The target was a bacterial DUF4440 domain-containing protein. Its binding site ran along one face of a helix and across to a neighboring strand and the loops at either end of it. The binder was a 64-residue miniprotein that approached this surface with its first helix and two strands. Every structure and every effect on binding described here was computed, not measured.

Target sequence: MTLINHPATVAEVTELYLEYEAALCSNNLKIMDELFWNSADVVRFGLAENLYGTEEIRNFRNNRPSFQLQRQISHLQVITFGNDTASVTLEFKRIIDGVERSGRQSQMWYKFPQGWKVVSAHVSLID

Starting binder: SREEREALDAEEERLQARLKRLSERQLAIMFYVVRQGGELVIWVRPATPSELERALRRRARRRR

Predicted starting complex, target first:
């Protein structure tokens, strides 16, 4: 039987997600890259782009303008299966082109020998 | 209900403690939680220069 939502595992992944959120807000490319799975199989669907594999994700982050952002996040939910698999979902608000936009984000996390990594990510706007 | 309010209070308290620990490690980023409409909202943004200066002074005093 897979242990679901073991409190220690949920807490561990929650802290890692908030580390990712801080890196996103500060545009810390090193930390964002370290938290993503280094594989041709990782996927990130962003607001306007579909990124397949580590090289595309790195190139995208390296080639966009560097700036900091702020977000409000709510309904942060971490669901864990065993000690190695997790789903992270949230709603967010941020300013894009001077307009507050609402959206949602989901990430799947897996615990490799090197630590927890994002293996897939999806970000979308509601409106 | 009383049970729903107590659960939200407990969740807020746990989240505040976690955010405090993160803020002690990442002085350049502000994490804080507010309650809005019965929900918890986490604000994440860069610290202003003034906020960062105050945080650095607090860390220096504690280290003495």
């Amino acid at each position: 039987m897979t242990l679901i939502n073991h409190p220690a595992t949920v807490a561990e992944v929650t802290e890692l997600y908030l580390e990712y959120e801080a890196a996103l807000c500060s545009n810390n490319l090193k930390i964002m890259d370290e938290l993503f799975w280094n594989s041709a199989d990782v996927v990130r669907f962003g607001l306007a782009e579909n990124l397949y594999g580590t090289e595309e994700i790195r190139n995208f982050r390296n080639n966009r303008p560097s700036f900091q952002l702020q977000r409000q996040i709510s309904h942060l939910q971490v669901i864990t299966f065993g000690n190695d698999t997790a789903s992270v979902t949230l709603e967010f608000k941020r300013i894009i082109d001077g307009v507050e936009r609402s959206g949602r984000q989901s990430q799947m996390w897996y615990k490799f020998p090197q630590g927890w990594k994002v293996v897939s990510a999806h970000v979308s706007l509601i409106d | 209900s009383r049970e729903e309010r107590e659960a939200l209070d407990a969740e807020e308290e746990r989240l505040q403690a976690r955010l405090k620990r993160l803020s002690e490690r990442q002085l350049a980023i502000m994490f804080y939680v507010v309650r809005q409409g019965g929900e918890l909202v986490i604000w994440v943004r860069p610290a202003t220069p003034s906020e960062l200066e105050r945080a650095l002074r607090r860390r220096a005093r504690r280290r003495r």

In the starting model, the binder's helix and first strand lay against the target's helix, around Thr14, Leu18, Glu19, Ala22 and Cys25. The binder's second strand ran alongside the target's strand, making backbone hydrogen bonds to Arg71 and Ile73. This design was the first running best, and each candidate was made from the running best of the moment and compared with it.

The first candidate was Q36N/I42A/V44S. Following these mutations, predicted binding was sharply reduced. The binder's Gln36 had only grazed the target's Gln72, but Ile42 had packed on the target's Ile73, Val44 had packed on its Glu21 and Cys25, and both had made backbone hydrogen bonds to its strand. The variant could not be placed on the target with confidence. Alanine and serine keep the backbone groups but offer less nonpolar surface and favor strands less, which may explain the loss, though no single mutation could be blamed.

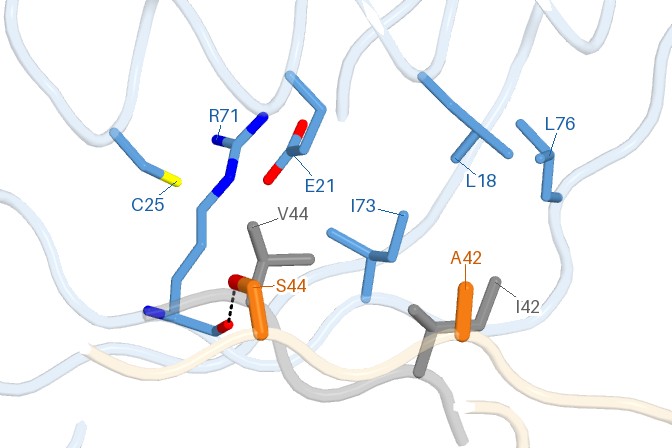
V44S and I42A near the target's Glu21, Cys25, Arg71 and Ile73, with old side chains in gray, new ones in orange and target residues in blue. Each close-up shows one of several predicted models, with close polar atoms joined by dashes; the text goes by what most predictions agree on, which may be fewer bonds.

The next candidate, R18M/L19Q/V41N, underperformed the running best in the predictions. The binder's Arg18 had rested on the target's Thr14 and Leu18, Leu19 had brushed that same leucine, and Val41 had packed on the target's Gln72. No reliable bound arrangement emerged for the variant. Making two nonpolar positions polar could have cost packing or stability, but that could not be separated from the effect of the methionine.

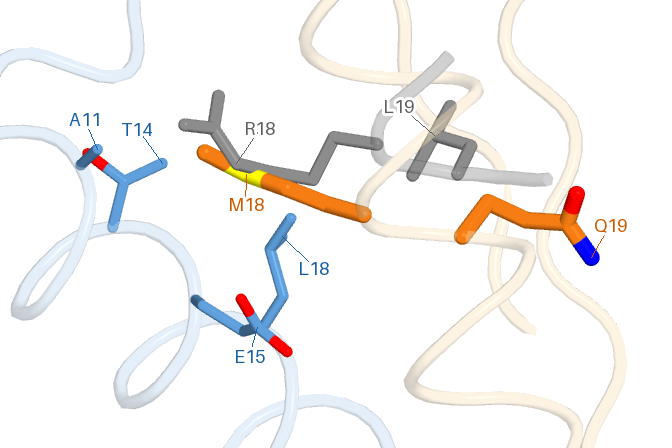
R18M and L19Q beside the target's Ala11, Thr14, Glu15 and Leu18.

The effect of E39D on predicted binding was neutral. Glu39, on the binder's second strand, had packed against the target's His75 and hydrogen-bonded to it. Aspartate has the same charge but is one methylene shorter, and it only just reached the histidine. That hydrogen bond apparently contributed little.

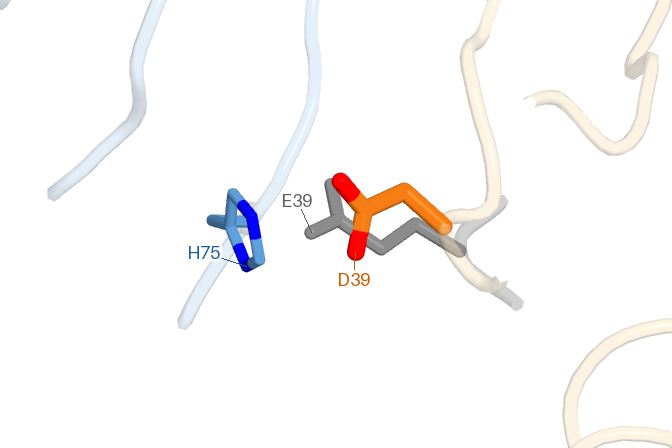
E39D next to the target's His75.

At the same position, E39H seemed to do next to nothing for modelled binding. The new histidine still packed on the target's His75, but without the hydrogen bond or glutamate's negative charge. Together with the aspartate result, this suggested a forgiving spot at the rim of the interface, and Glu39 stayed.

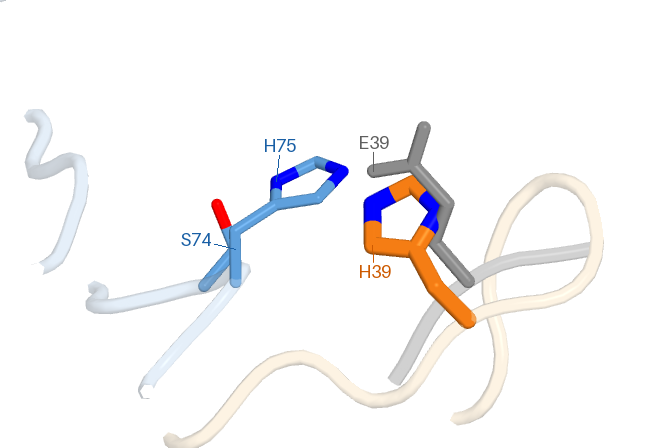
E39H with the target's Ser74 and His75.

Following R18F/L22A/R25M, binding was predicted to be reduced. All three positions lay on the binder's helix, where Arg18 had packed on the target's Thr14 and Leu18, Leu22 had also covered Leu18, and Arg25 had formed a salt bridge with the target's Glu19. The model gave no trustworthy placement for this variant. The set added a bulky ring, trimmed a hydrophobic contact and removed a charge partner, and any of those could have been responsible.

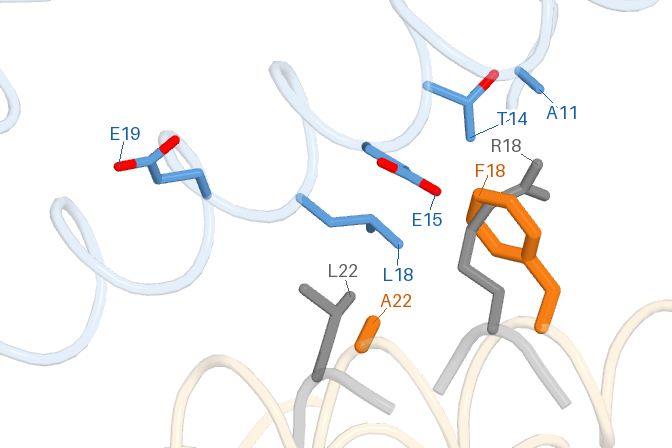
R18F and L22A facing the target's Thr14, Glu15, Leu18 and Glu19.

The F31L candidate fell far short of the running best in predicted binding. Phe31, on the binder's first strand, had lain over the target's Leu18 and Ala22, and with leucine there the binding mode became uncertain. Since this was a single mutation, it showed that hydrophobicity alone was not enough at this position. Alanine's small side chain leaves room above the target's helix, and the broad, flat ring probably filled it in a way leucine could not.

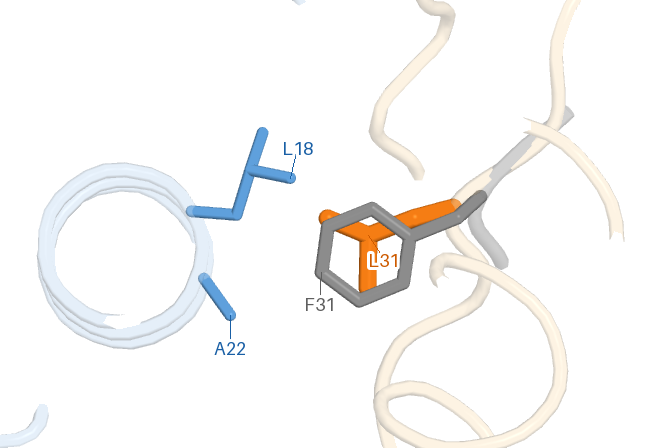
F31L over the target's Leu18 and Ala22.

The effect of V41S/I42T/P46D on computed binding was strongly detrimental. Along the binder's second strand, Val41 had packed on the target's Gln72, Ile42 had both packed on and backbone-bonded to Ile73, and Pro46 had touched Gln68. The variant found no convincing way to sit on the target. Threonine keeps isoleucine's branching but swaps some of its hydrocarbon for a hydroxyl, and the other two replacements were also polar. As a group, they probably left the strand too little nonpolar surface.

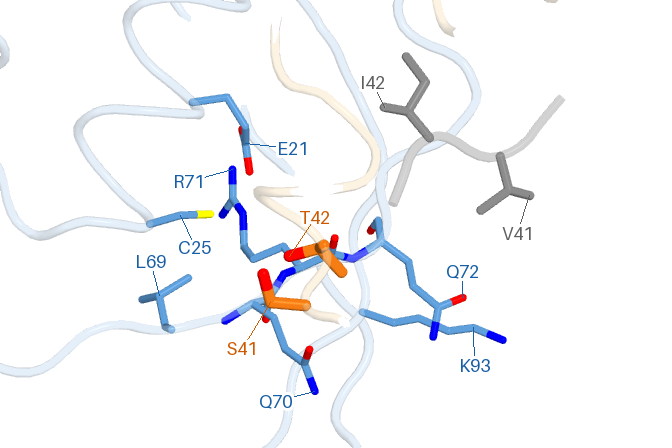
I42T and V41S, with the variant laid onto the earlier design's pose, near the target's Glu21, Cys25, Arg71 and Gln72.

The Q26L mutation seemed to help predicted binding. In the loop after the binder's helix, Gln26 had made only glancing contact with the target's Glu19 and Ala22, and the leucine merely skimmed Ala22. The contacts therefore did not explain the gain, although a nonpolar side chain might be more comfortable beside alanine than an amide. This candidate became the running best, and Leu26 was carried forward.

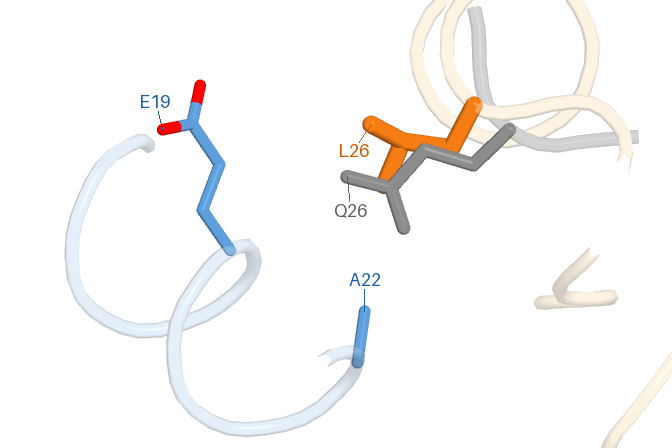
Q26L near the target's Glu19 and Ala22.

Following L40N, modelled binding was greatly reduced. Leu40, on the binder's second strand, had made only faint contact with the target's Ile73 and Ser74, and the asparagine had no persistent contact at all. So small a change at the interface hardly accounted for so large a drop. The leucine may have supported the binder's own fold or held the strand in shape, jobs for which a small polar amide is poorly suited.

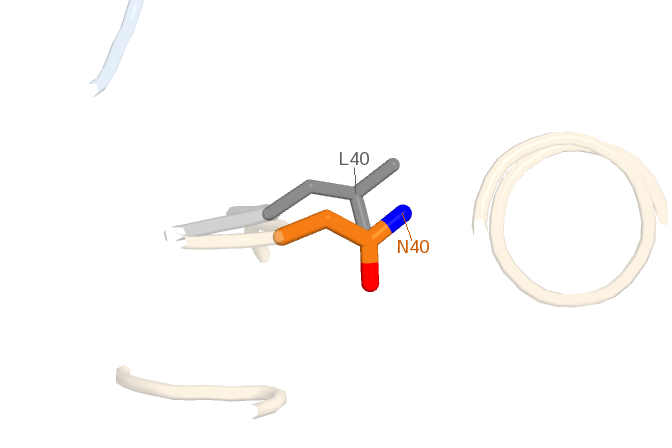
L40N, with no target residue close enough to be drawn.

The R45Y candidate underperformed the running best by a wide predicted margin. Arg45, near the end of the binder's second strand, had packed on the target's Gln70, and with tyrosine the complex could no longer be modelled confidently. A flexible, charged chain may have suited this polar loop better than a rigid ring, although the one packing contact did not make the size of the loss obvious.

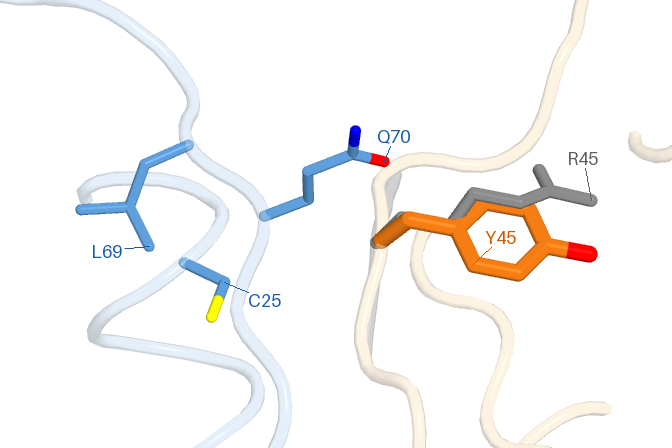
R45Y near the target's Cys25, Leu69 and Gln70.

The effect of R18I on predicted binding was favorable. In the running best, the binder's Arg18 had packed on the target's Thr14 and formed a salt bridge with Glu15. Isoleucine packed on both of them, while the binder's Arg21 took over the salt bridge and its Ile42 gained contact with the target's Leu18. The likely benefit was a division of labor, with a compact hydrophobic residue against the helix and a neighbor handling the charge. Ile18 joined Leu26 in the new running best.

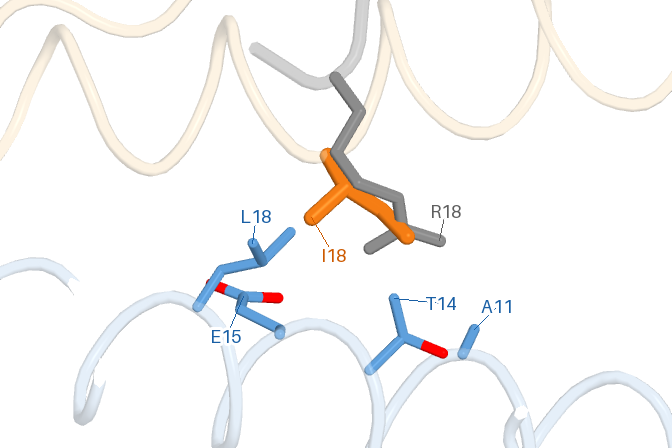
R18I against the target's Ala11, Thr14, Glu15 and Leu18.

The R21K mutation seemed to make little difference to computed binding. Lysine preserved the salt bridge that the binder's Arg21 had made to the target's Glu15, and packed against that glutamate as well. Either long, positively charged side chain evidently served, and Arg21 was kept.

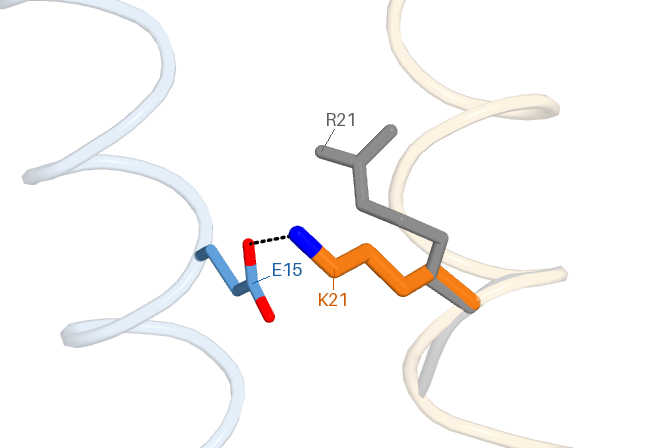
R21K with the target's Glu15.

Following L26K, predicted binding was essentially unaltered. Where the binder's Leu26 had only skimmed the target's Ala22, lysine packed on Ala22 and Glu19 and made a salt bridge to the latter. The added contacts brought no net gain, perhaps because an exposed salt bridge has to pay for displacing water and ordering a flexible chain. Leucine and lysine both offer more hydrocarbon than the original glutamine, which might be what this position preferred. Leu26 remained.

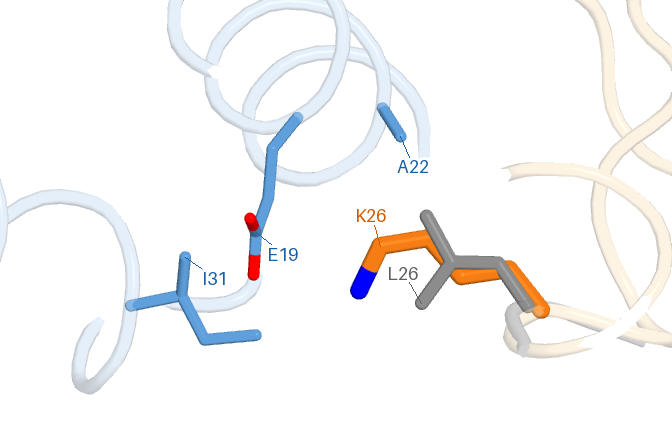
L26K near the target's Glu19, Ala22 and Ile31.

The L15I candidate roughly matched the running best in the predictions. At this position on the binder's helix, leucine and isoleucine both just brushed the target's Thr14. Moving the branch point probably mattered little so far out on the edge of the interface, and Leu15 was retained.

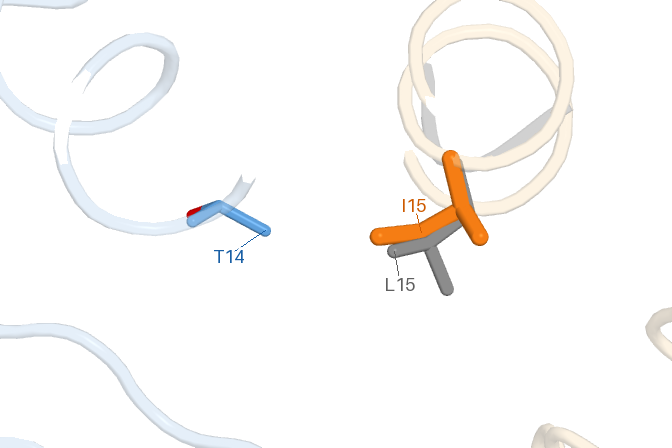
L15I beside the target's Thr14.

The effect of I18L on modelled binding was detrimental. Like the isoleucine, the binder's new leucine packed on the target's Thr14 and Glu15, and it also reached the target's Leu18. Meanwhile, the binder's Ile42 lost its contact with that target leucine. The two isomers differ only in branching, so shape appeared to matter here, with leucine perhaps gaining a contact at the expense of the strand's fit.

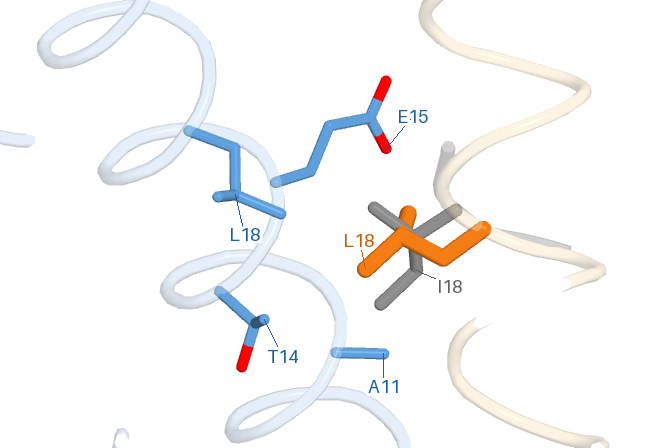
I18L against the target's Ala11, Thr14, Glu15 and Leu18.

The R14F/I29Y/V33L set seemed to help binding in the model. The binder's Arg14 had made no lasting contact, whereas phenylalanine packed on the target's Val10, Ala11 and Thr14, extending the interface along the helix. On the binder's first strand, Ile29 had packed on the target's Ala22 and Cys25. Tyrosine kept Ala22 and traded Cys25 for Ser26, with both packing and a hydrogen bond. Position 33 stayed clear of the target before and after.

The surrounding contacts shifted too. The binder's Ile18, Leu26 and Val44 picked up the target's Ala11, Glu19 and Ala22, respectively. Val44 lost its backbone hydrogen bond to the target's Arg71, while Arg45 and Pro46 came away from Gln70 and Cys25. Better coverage of the helix plausibly outweighed the looser strand end, but no mutation was tested alone, so the credit belonged to the set. All three were carried into the running best.

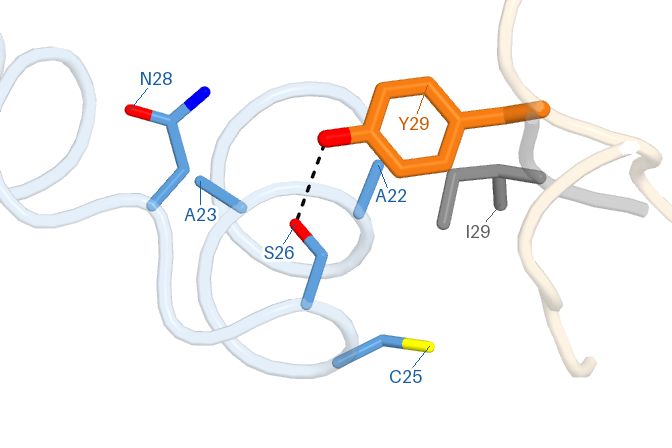
I29Y near the target's Ala22, Cys25 and Ser26.

Following I18F, predicted binding was greatly reduced. The binder's Ile18 had packed on the target's Ala11, Thr14 and Glu15, and phenylalanine kept Ala11 and Glu15 but lost Thr14. Its neighbors on the binder also suffered: Phe14 lost the target's Val10, Arg21 lost its salt bridge to Glu15, and Leu22 no longer packed on that glutamate. The ring was probably too bulky to let the two helices sit closely, consistent with the sensitivity to shape seen with leucine.

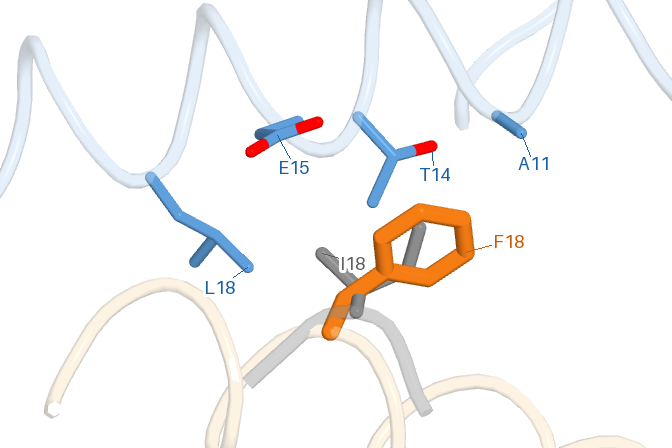
I18F against the target's Ala11, Thr14, Glu15 and Leu18.

The best design overall was therefore the starting binder with R14F/R18I/Q26L/I29Y/V33L. It was predicted to bind far better than the start, and its interface was modelled with confidence.

Final binder: SREEREALDAEEEFLQAILKRLSERLLAYMFYLVRQGGELVIWVRPATPSELERALRRRARRRR

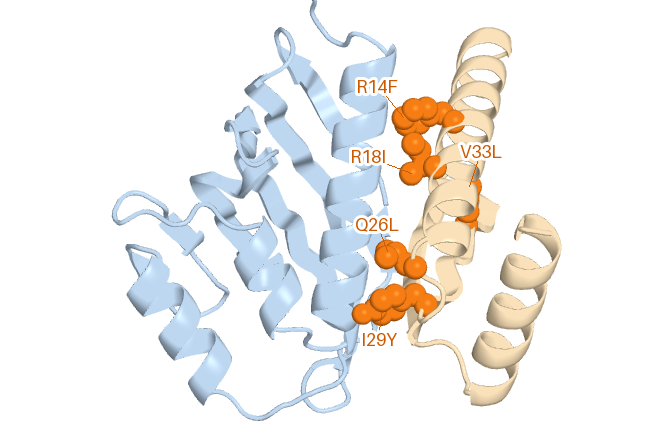
The final complex, with the target in pale blue, the binder in pale orange and the side chains that differ from the start as orange spheres.

Overall, the predictions favored well-fitted hydrophobic coverage of the target's helix, with positive charges alongside. At binder position 18, against the target's Ala11, Thr14 and Glu15, they preferred isoleucine to arginine, leucine or phenylalanine. Position 31, over the target's Ala22, needed phenylalanine's ring in place of a smaller leucine, and the binder's Leu22 covered the target's Leu18. Phe14 near the target's Val10 and Tyr29 at its Ser26 were favored as part of a set. The target's Glu15 and Glu19 were met by arginine or lysine at binder position 21 and by Arg25, while position 26 took leucine or lysine about equally well.

Along the target's strand, the predictions favored keeping the binder's Leu40, Val41, Ile42 and Val44 nonpolar, with Ile42 backbone-bonded to the target's Ile73, although only Leu40 was tested alone. Binder positions 15 and 39 tolerated the replacements tried. The things to avoid were small or polar substitutions along that hydrophobic stretch of strand, tyrosine in place of Arg45, extra bulk at position 18, and assuming that one more contact or salt bridge would improve predicted binding.